# A nanobody against lipoate–protein ligase, swap by swap

The surface covered here is the target's first strand, the loop that follows its last helix, and a greasy patch on that helix. The target is lipoate–protein ligase from Lactobacillaceae, possibly only one domain of it. The binder is a nanobody.

Target sequence: MAQISYTLSNHQLKGIRLSGDLFSNLDRDSFESALIGTVFDQKTISEIITNQLDTAPIMGISADQLTSMLFSSELN

Starting binder: QVQLQESGGGLVQAGGSLRLSCAASGTIFSILYNGWYRQAPGKQREWVAGINSGGRTNYADFVKGRFTISRDNAKNTVFLQMNSLKPEDTAVYYCNRAERSGYTITIPWGKGTQVTVSS

This is the structural model for those sequences.
């Protein structure tokens, strides 16, 4: 099981934590650090997640799916 | 915690059909999507099909027209109807889902069910 927890303040992503079985070689600390302090906007977050997953994909979860989960958007 | 269990796998001859089920148990929160994936020996896990909270379905190109994903919300069960099976469909099939509770997204995975397609 995998889990993503995050916190928002002043329209910014103040914290994010990836835990559990994500089936990836992703450096989670680097991924989380790239997102913390950014404006919580779907375009901004999508660009960061896409760049981070480009070199270390998460098996079975696309950058678009992950972004949609954070914004409660329906998955395509 | 939500637990997912796949069933319906087995051995089938090429051209045959199987219906996979993914039953959910435990505390269930707001469901964002359900998905089916597969992993053949020595290969990476790959997406097969998905169904969103509104019932829209999507499929990988390699299975278009042969597989159908569906959901029975009353039973908390997701299905994958697999028709016209080919030997290259041989894999362990996994289901997952994404659930939201506040600012926490949980992505449980099932333990998988083996599908073997013989020529």

Both the complexes and the verdicts on binding are computed from models, not measured. Numbering is sequential along each chain.

In the starting model, the binder's CDR3 lies along the target's first strand: Y103, I105 and I107 make backbone-to-backbone hydrogen bonds with the target's Y6, I4 and A2. R100, also in CDR3, bonds to the target's Y6 and S72 and to the backbone of M69 and L70. CDR1 covers the target's M69 and L75, and N52 in CDR2 reaches E74 and the backbone of L75. Each step below alters the best design so far.

1. The swap is L32I+Y33D+Y103M. In CDR1, L32 packs against the target's M69, and Y33 against M69 and L75. In CDR3, Y103 pairs with Y6 through its backbone and packs on Y6 and L8. The binder bearing L32I+Y33D+Y103M is predicted to engage the target far less tightly than the starting design, which is kept. The model settles on no reliable placement, so the new contacts are unknown. Y33D puts a negative charge where an aromatic ring met greasy residues, a plausible problem, but the three swaps can't be separated.

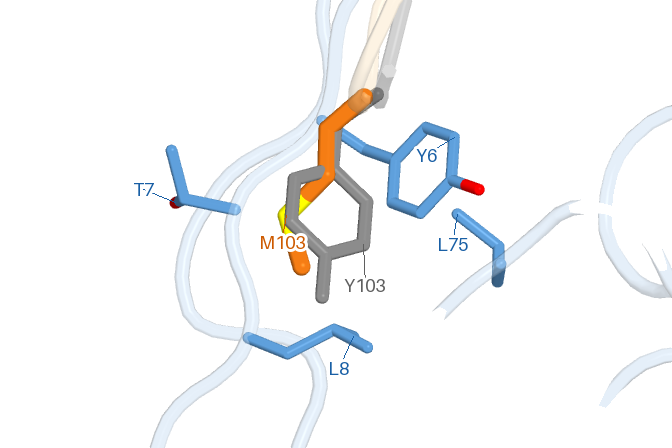
Close-up of Y103M near the target's Y6, T7, L8 and L75, with the old side chain gray, the new one orange and the target's residues blue. These views use one predicted model apiece and draw its polar contacts as dashes; the discussion ignores those that don't recur across predictions.

2. The swap is R100L in CDR3. R100 hydrogen-bonds to the target's Y6 and S72 and to the backbone of M69 and L70. Binding to the target under R100L is predicted to be severely impaired, and the starting design stays in place. No trustworthy pose emerges. Leucine's side chain can't hydrogen-bond, so it probably can't replace what arginine did here.

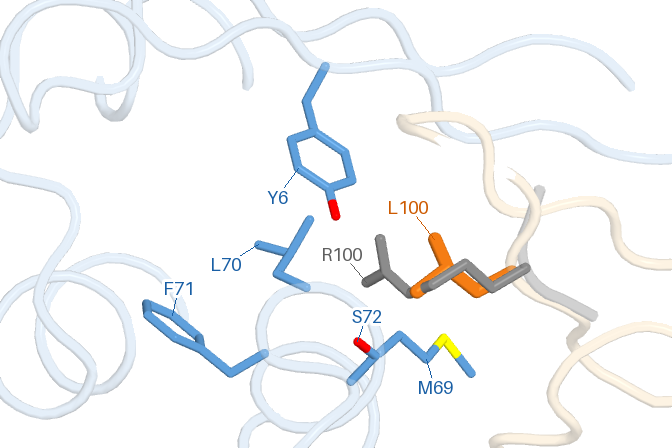
Close-up of R100L with the target's Y6, M69, L70, F71 and S72.

3. The swap is R100H, at the same arginine with the same four partners. It would seem from the model that R100H leaves affinity for the target lower, so the starting design is kept. H100 bonds to and packs on the target's S73 instead, and the earlier partners are gone. Histidine is polar but shorter than arginine, which may be why it can't cover the same ground.

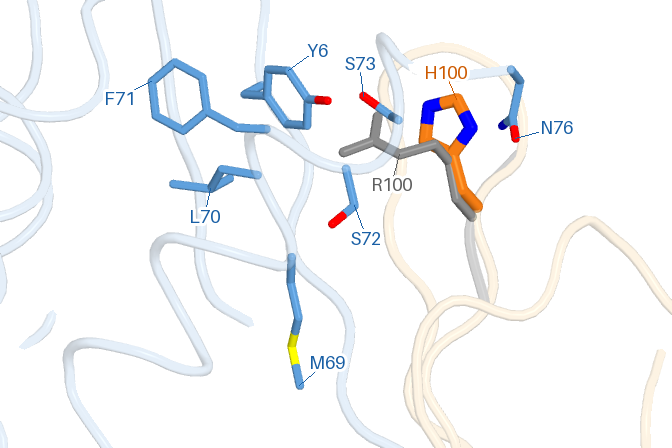
Close-up of R100H with the target's Y6, M69, L70, F71, S72, S73 and N76.

4. The swap is P108R, at the end of CDR3, where P108 just grazes the target's M1. The predicted effect of P108R on binding is neutral, and the starting design is retained. R108 now packs on M1, and the binder's T106 gains a hydrogen bond to the target's Q3. These additions bring no clear benefit; perhaps this rim of the interface matters little.

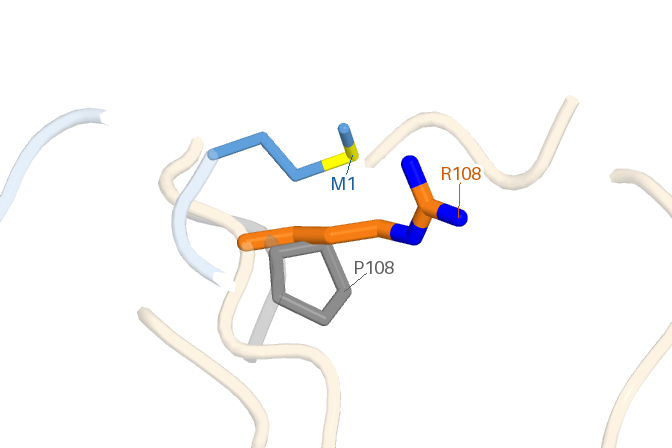
Close-up of P108R beside the target's M1.

5. The swap is G54I+Y103I+I105L. G54, in CDR2, lightly brushes the target's E74. In CDR3, Y103 pairs with Y6 and packs on Y6 and L8, while I105 pairs with I4 and packs on M69 and L70. Following G54I+Y103I+I105L, the modelled complex with the target is much less stable, and the starting design stands. The new contacts can't be read with confidence. Isoleucine lacks tyrosine's aromatic ring, which may hurt at 103, but the blame can't be divided among the three.

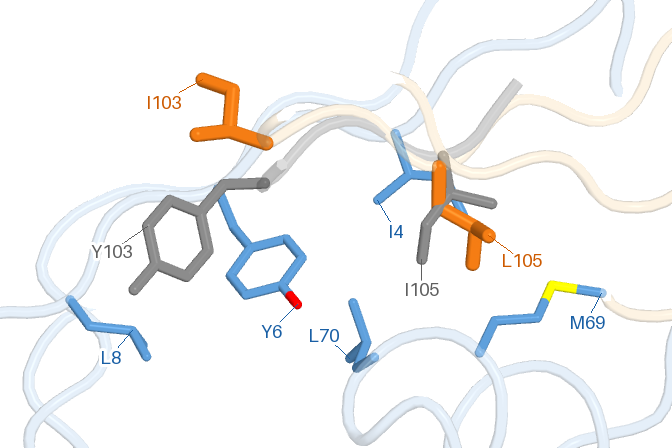
Close-up of Y103I and I105L, laid onto the earlier design's pose, with the target's I4, Y6, L8, M69 and L70.

6. The swap is L32Y in CDR1, where L32 packs on the target's M69. The L32Y variant's engagement with the target likely intensifies, by a large predicted margin, and it becomes the best design so far. Y32 itself only skims M69. Its neighbor I31 now packs on M69 and S72, and Y33 on Q65, while R100 loses its bonds to Y6 and S72 and A98 leaves M69. The contacts don't account for so large a gain; a rearranged CDR1 may be part of it.

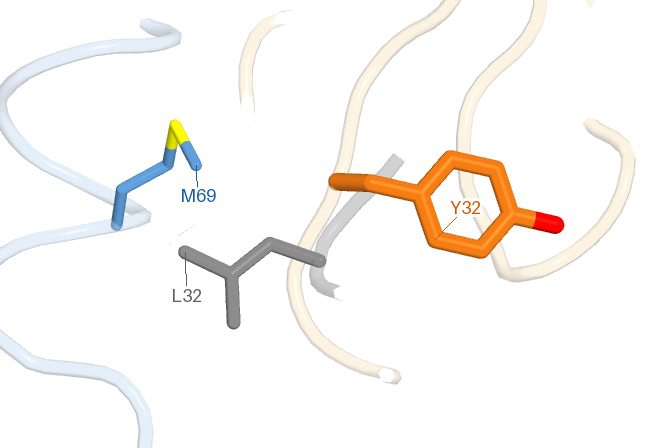
Close-up of L32Y beside the target's M69.

7. The swap is I31V in CDR1. In the new best design, I31 packs on the target's M69, S72 and E74. The binder bearing I31V is predicted to engage the target about as tightly as the running best does, and the L32Y design is kept. V31 merely grazes N76, R45 leaves F23, and R100 loses its bond to the backbone of L70. Valine is just slightly smaller and equally greasy, and the contacts lost seem to cost little.

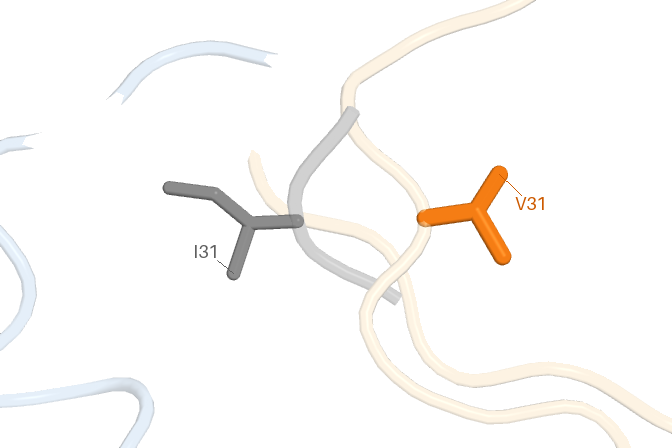
Close-up of I31V, with the old binder laid onto the new pose and no target residue close enough to be drawn.

8. The swap is Y33W in CDR1. Y33 packs on the target's Q65 and M69 and hydrogen-bonds to S68. Binding to the target under Y33W is predicted to be impaired, and the L32Y design remains the best. W33 still packs on Q65 but loses M69 and the bond to S68. Elsewhere, N96 now packs on G60, and A98 trades I61 for M69, while R45 leaves F23. Tryptophan is bulkier and lacks tyrosine's hydroxyl, which may explain the loss.

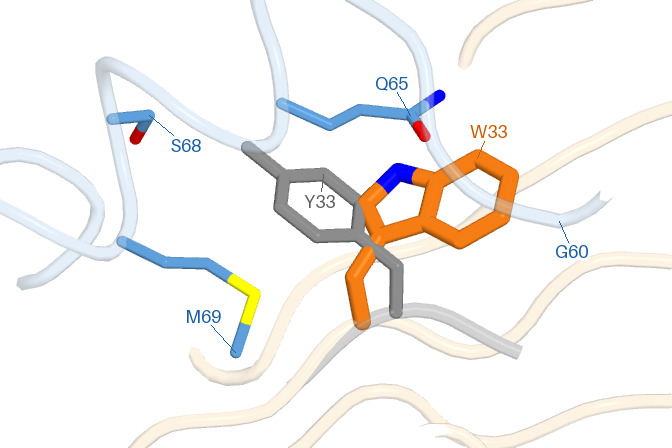
Close-up of Y33W with the target's G60, Q65, S68 and M69.

9. The swap is N96T+R100N+G102F, all in CDR3. N96 hydrogen-bonds to the backbone of the target's G60, R100 bonds to the backbone of M69 and L70 and packs on M69, and G102 lightly touches Y6. It would seem from the prediction that N96T+R100N+G102F leaves affinity for the target far lower, so the L32Y design carries on. The model offers no dependable pose. Asparagine is shorter than arginine and uncharged, a likely handicap at 100, though the other two swaps may contribute.

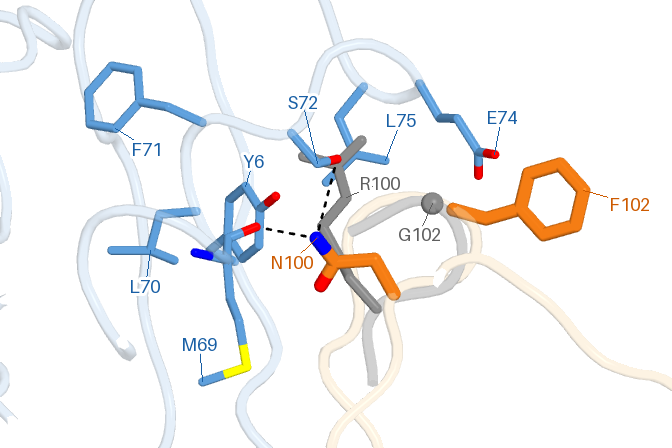
Close-up of R100N and G102F with the target's Y6, M69, L70, F71, S72, E74 and L75.

10. The swap is E99W in CDR3, where E99 has slight contact with the target's M69. The predicted effect of E99W on binding is detrimental, and the L32Y design is kept. W99 touches M69 just as slightly. T106 gains a hydrogen bond to Q3, while P108 loses its packing on M1. These small changes don't explain the result.

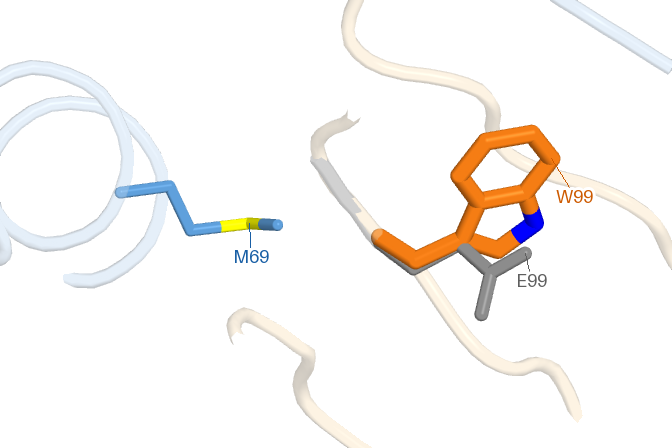
Close-up of E99W beside the target's M69.

11. The swap is Y33L+R100K+T104F. Y33 packs on the target's Q65 and M69 and bonds to S68; R100 bonds to the backbone of M69 and L70 and packs on M69; T104, in CDR3, packs on Q3. Following Y33L+R100K+T104F, the modelled complex with the target is much less stable, and the L32Y design holds its place. The new arrangement is too uncertain to interpret. Leucine gives up tyrosine's ring and hydroxyl, and phenylalanine is much larger than threonine, but no single swap can be blamed.

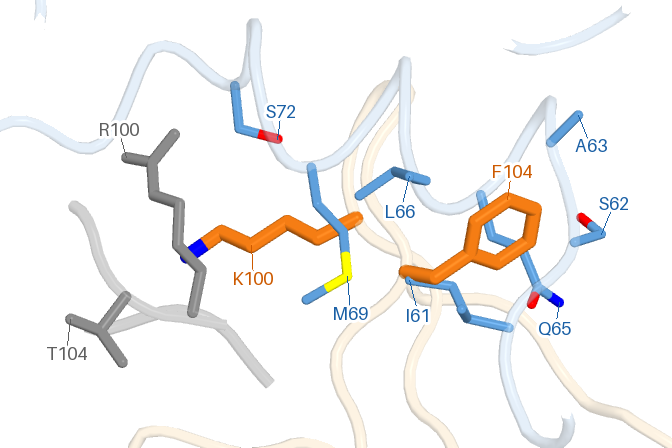
Close-up of R100K and T104F, laid onto the earlier design's pose, with the target's I61, S62, A63, Q65, L66, M69 and S72.

12. The swap is R100Y. R100 bonds to the backbone of the target's M69 and L70 and packs on M69. The R100Y variant's engagement with the target likely fades, according to the model, and the L32Y design is retained. Y100 bonds to Y6 and packs on Y6, M69 and S72, but the bonds to the backbone of M69 and L70 disappear. I31 also leaves M69, R45 leaves F23, and A98 shifts from I61 to M69. Tyrosine adds packing but lacks arginine's positive charge, which may matter here.

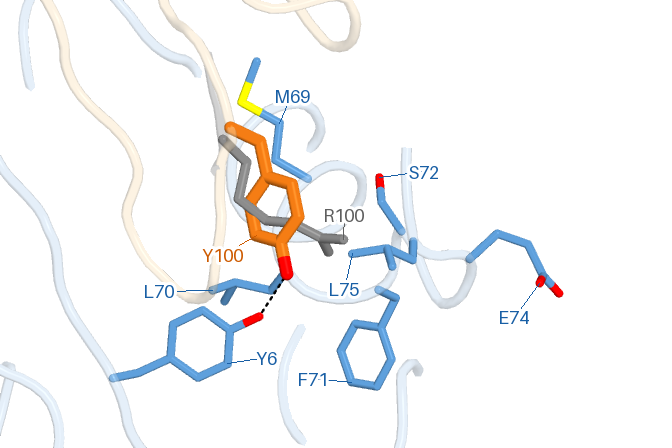
Close-up of R100Y with the target's Y6, M69, L70, F71, S72, E74 and L75.

13. The swap is I31S+Y33L+Y103F. I31 packs on the target's M69, S72 and E74; Y33 packs on Q65 and M69 and bonds to S68; Y103 pairs with Y6 and packs on Y6 and L8. The binder bearing I31S+Y33L+Y103F is predicted to engage the target less tightly than the running best does, so the L32Y design stays. S31 barely reaches L75 and N76, and L33 keeps only Q65. F103 retains all of Y103's contacts, and A98 moves from I61 to M69. The losses in CDR1 are the likelier cause, but the test doesn't isolate them.

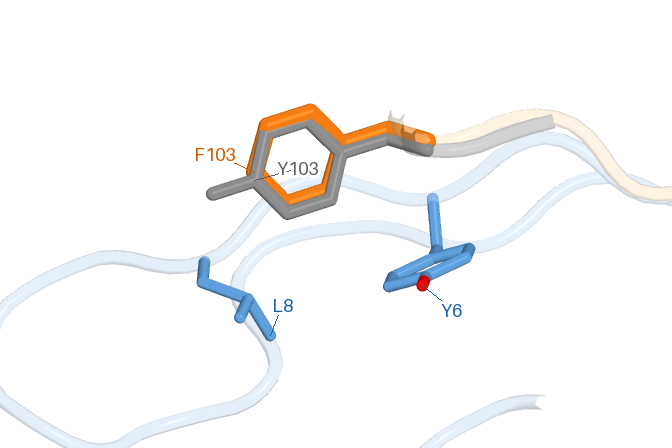
Close-up of Y103F with the target's Y6 and L8.

14. The swap is T106L in CDR3, where T106 packs on the target's M1. Binding to the target under T106L is predicted to be preserved, and the L32Y design is kept. L106 packs on Q3 instead, and I31 loses M69 and S72. The position seems to accept either a small polar side chain or a larger greasy one.

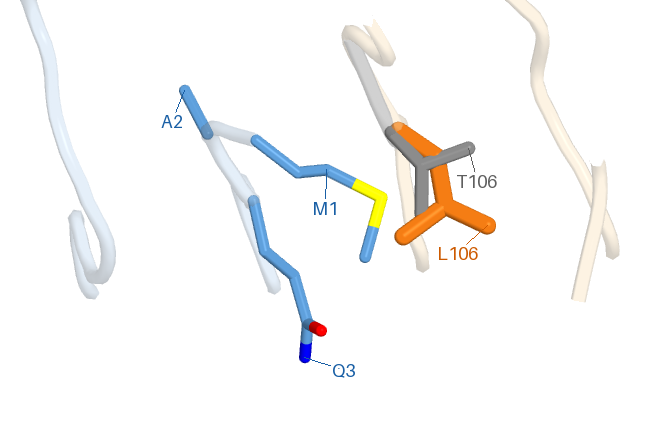
Close-up of T106L with the target's M1, A2 and Q3.

15. The swap is T106P, at the same threonine, still packed on M1. It would seem from the model that T106P leaves affinity for the target far lower, and the L32Y design is carried forward. No convincing pose is found. Proline is rigid and disrupts strand pairing, so it probably fits badly between I105 and I107, which both pair with the target.

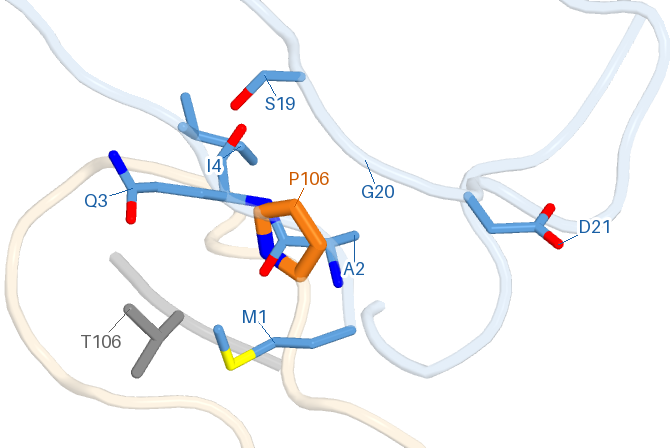
Close-up of T106P, laid onto the earlier design's pose, with the target's M1, A2, Q3, I4, S19, G20 and D21.

16. The swap is A98L in CDR3, where A98 packs on the target's I61. The predicted effect of A98L on binding is favorable, and L32Y+A98L becomes the best design so far. L98 packs on I61, Q65 and M69. Y32 now packs on Q65 and M69, and T104 bonds to S5, while I31 leaves M69 and S72 and Y33 leaves Q65. Leucine is larger and greasier than alanine, and likely fills this patch better.

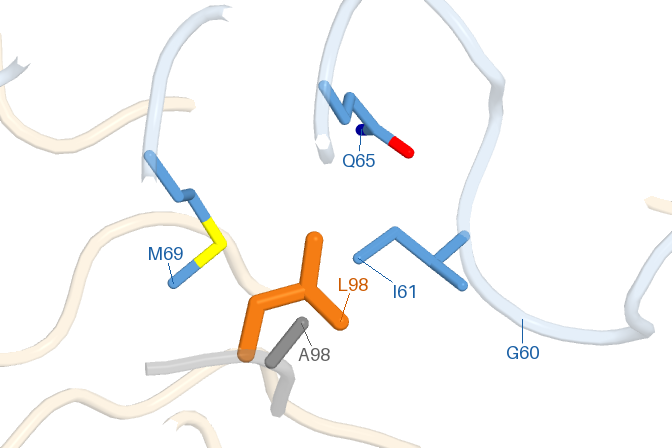
Close-up of A98L with the target's G60, I61, Q65 and M69.

17. The swap is I28T+R100K+S101D. I28 in CDR1 and S101 in CDR3 have no steady contact with the target; R100 now bonds to Y6 and to the backbone of M69. Following I28T+R100K+S101D, the modelled complex with the target is more stable, and this becomes the best design so far. K100 keeps both bonds, adds one to S72 and packs on Y6. T28 and D101 still have no steady contact. Y32 trades Q65 for S72, Y33 packs on L75, and N52 bonds to the backbone of L75. Lysine preserves the positive charge at 100, which fits, but the gain belongs to the three together.

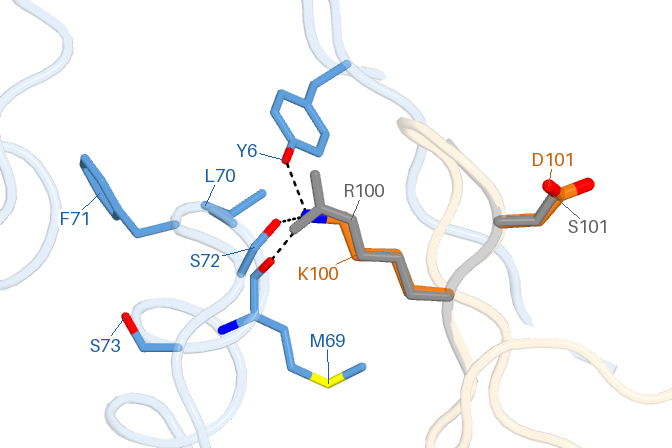
Close-up of R100K and S101D with the target's Y6, M69, L70, F71, S72 and S73.

18. The swap is Y103R in CDR3, where Y103 pairs with the target's Y6 and packs on Y6 and L8. The Y103R variant's engagement with the target likely fades, by the model's reckoning, and the design from step 17 is kept. R103 retains the pairing and the packing, and K100 gains packing on M69 and a bond to the backbone of S72. However, Y32 and Y33 leave L75, and N52 loses its bond there. A charged side chain may suit greasy L8 less well than an aromatic one.

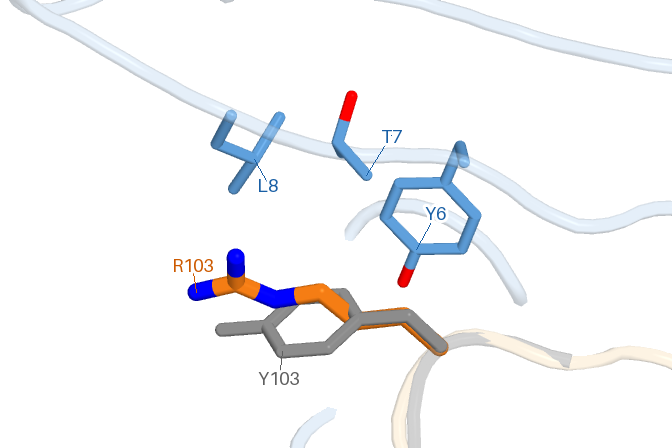
Close-up of Y103R with the target's Y6, T7 and L8.

The best design overall is the one from step 17, which carries I28T+L32Y+A98L+R100K+S101D and is predicted to bind far better than the start.

Best design: QVQLQESGGGLVQAGGSLRLSCAASGTTFSIYYNGWYRQAPGKQREWVAGINSGGRTNYADFVKGRFTISRDNAKNTVFLQMNSLKPEDTAVYYCNRLEKDGYTITIPWGKGTQVTVSS

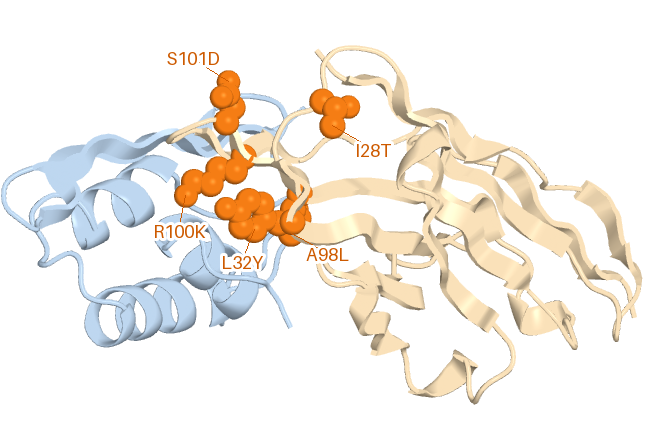
The whole final complex, with the target pale blue, the binder pale orange and the side chains that differ from the start shown as orange spheres.

What does this target want from a binder? The predictions favor a CDR3 that pairs with its first strand, through the backbones of 103, 105 and 107. Position 106, between them, accepts threonine or leucine but not proline. Tyrosine is the safest choice at 103: arginine does worse alone, while phenylalanine, methionine and isoleucine appear only in losing combinations.

Position 100 calls for a long, positively charged side chain that can bond to Y6 and the backbone around M69. Leucine, histidine and tyrosine each do worse alone. Lysine is in the best design, but also in one losing combination, so its own effect is unproven.

Around M69 and I61, the predictions favor greasy bulk at 98, where leucine beats alanine, and tyrosine at 32, where it beats leucine. Tyrosine also looks best at 33: tryptophan is worse alone, and leucine and aspartate occur only in losing sets. Bulk isn't welcome everywhere, since tryptophan at 99 also does worse. Positions 31 and 108 tolerate the single swaps tried, isoleucine to valine and proline to arginine, so they are less promising places to look for gains.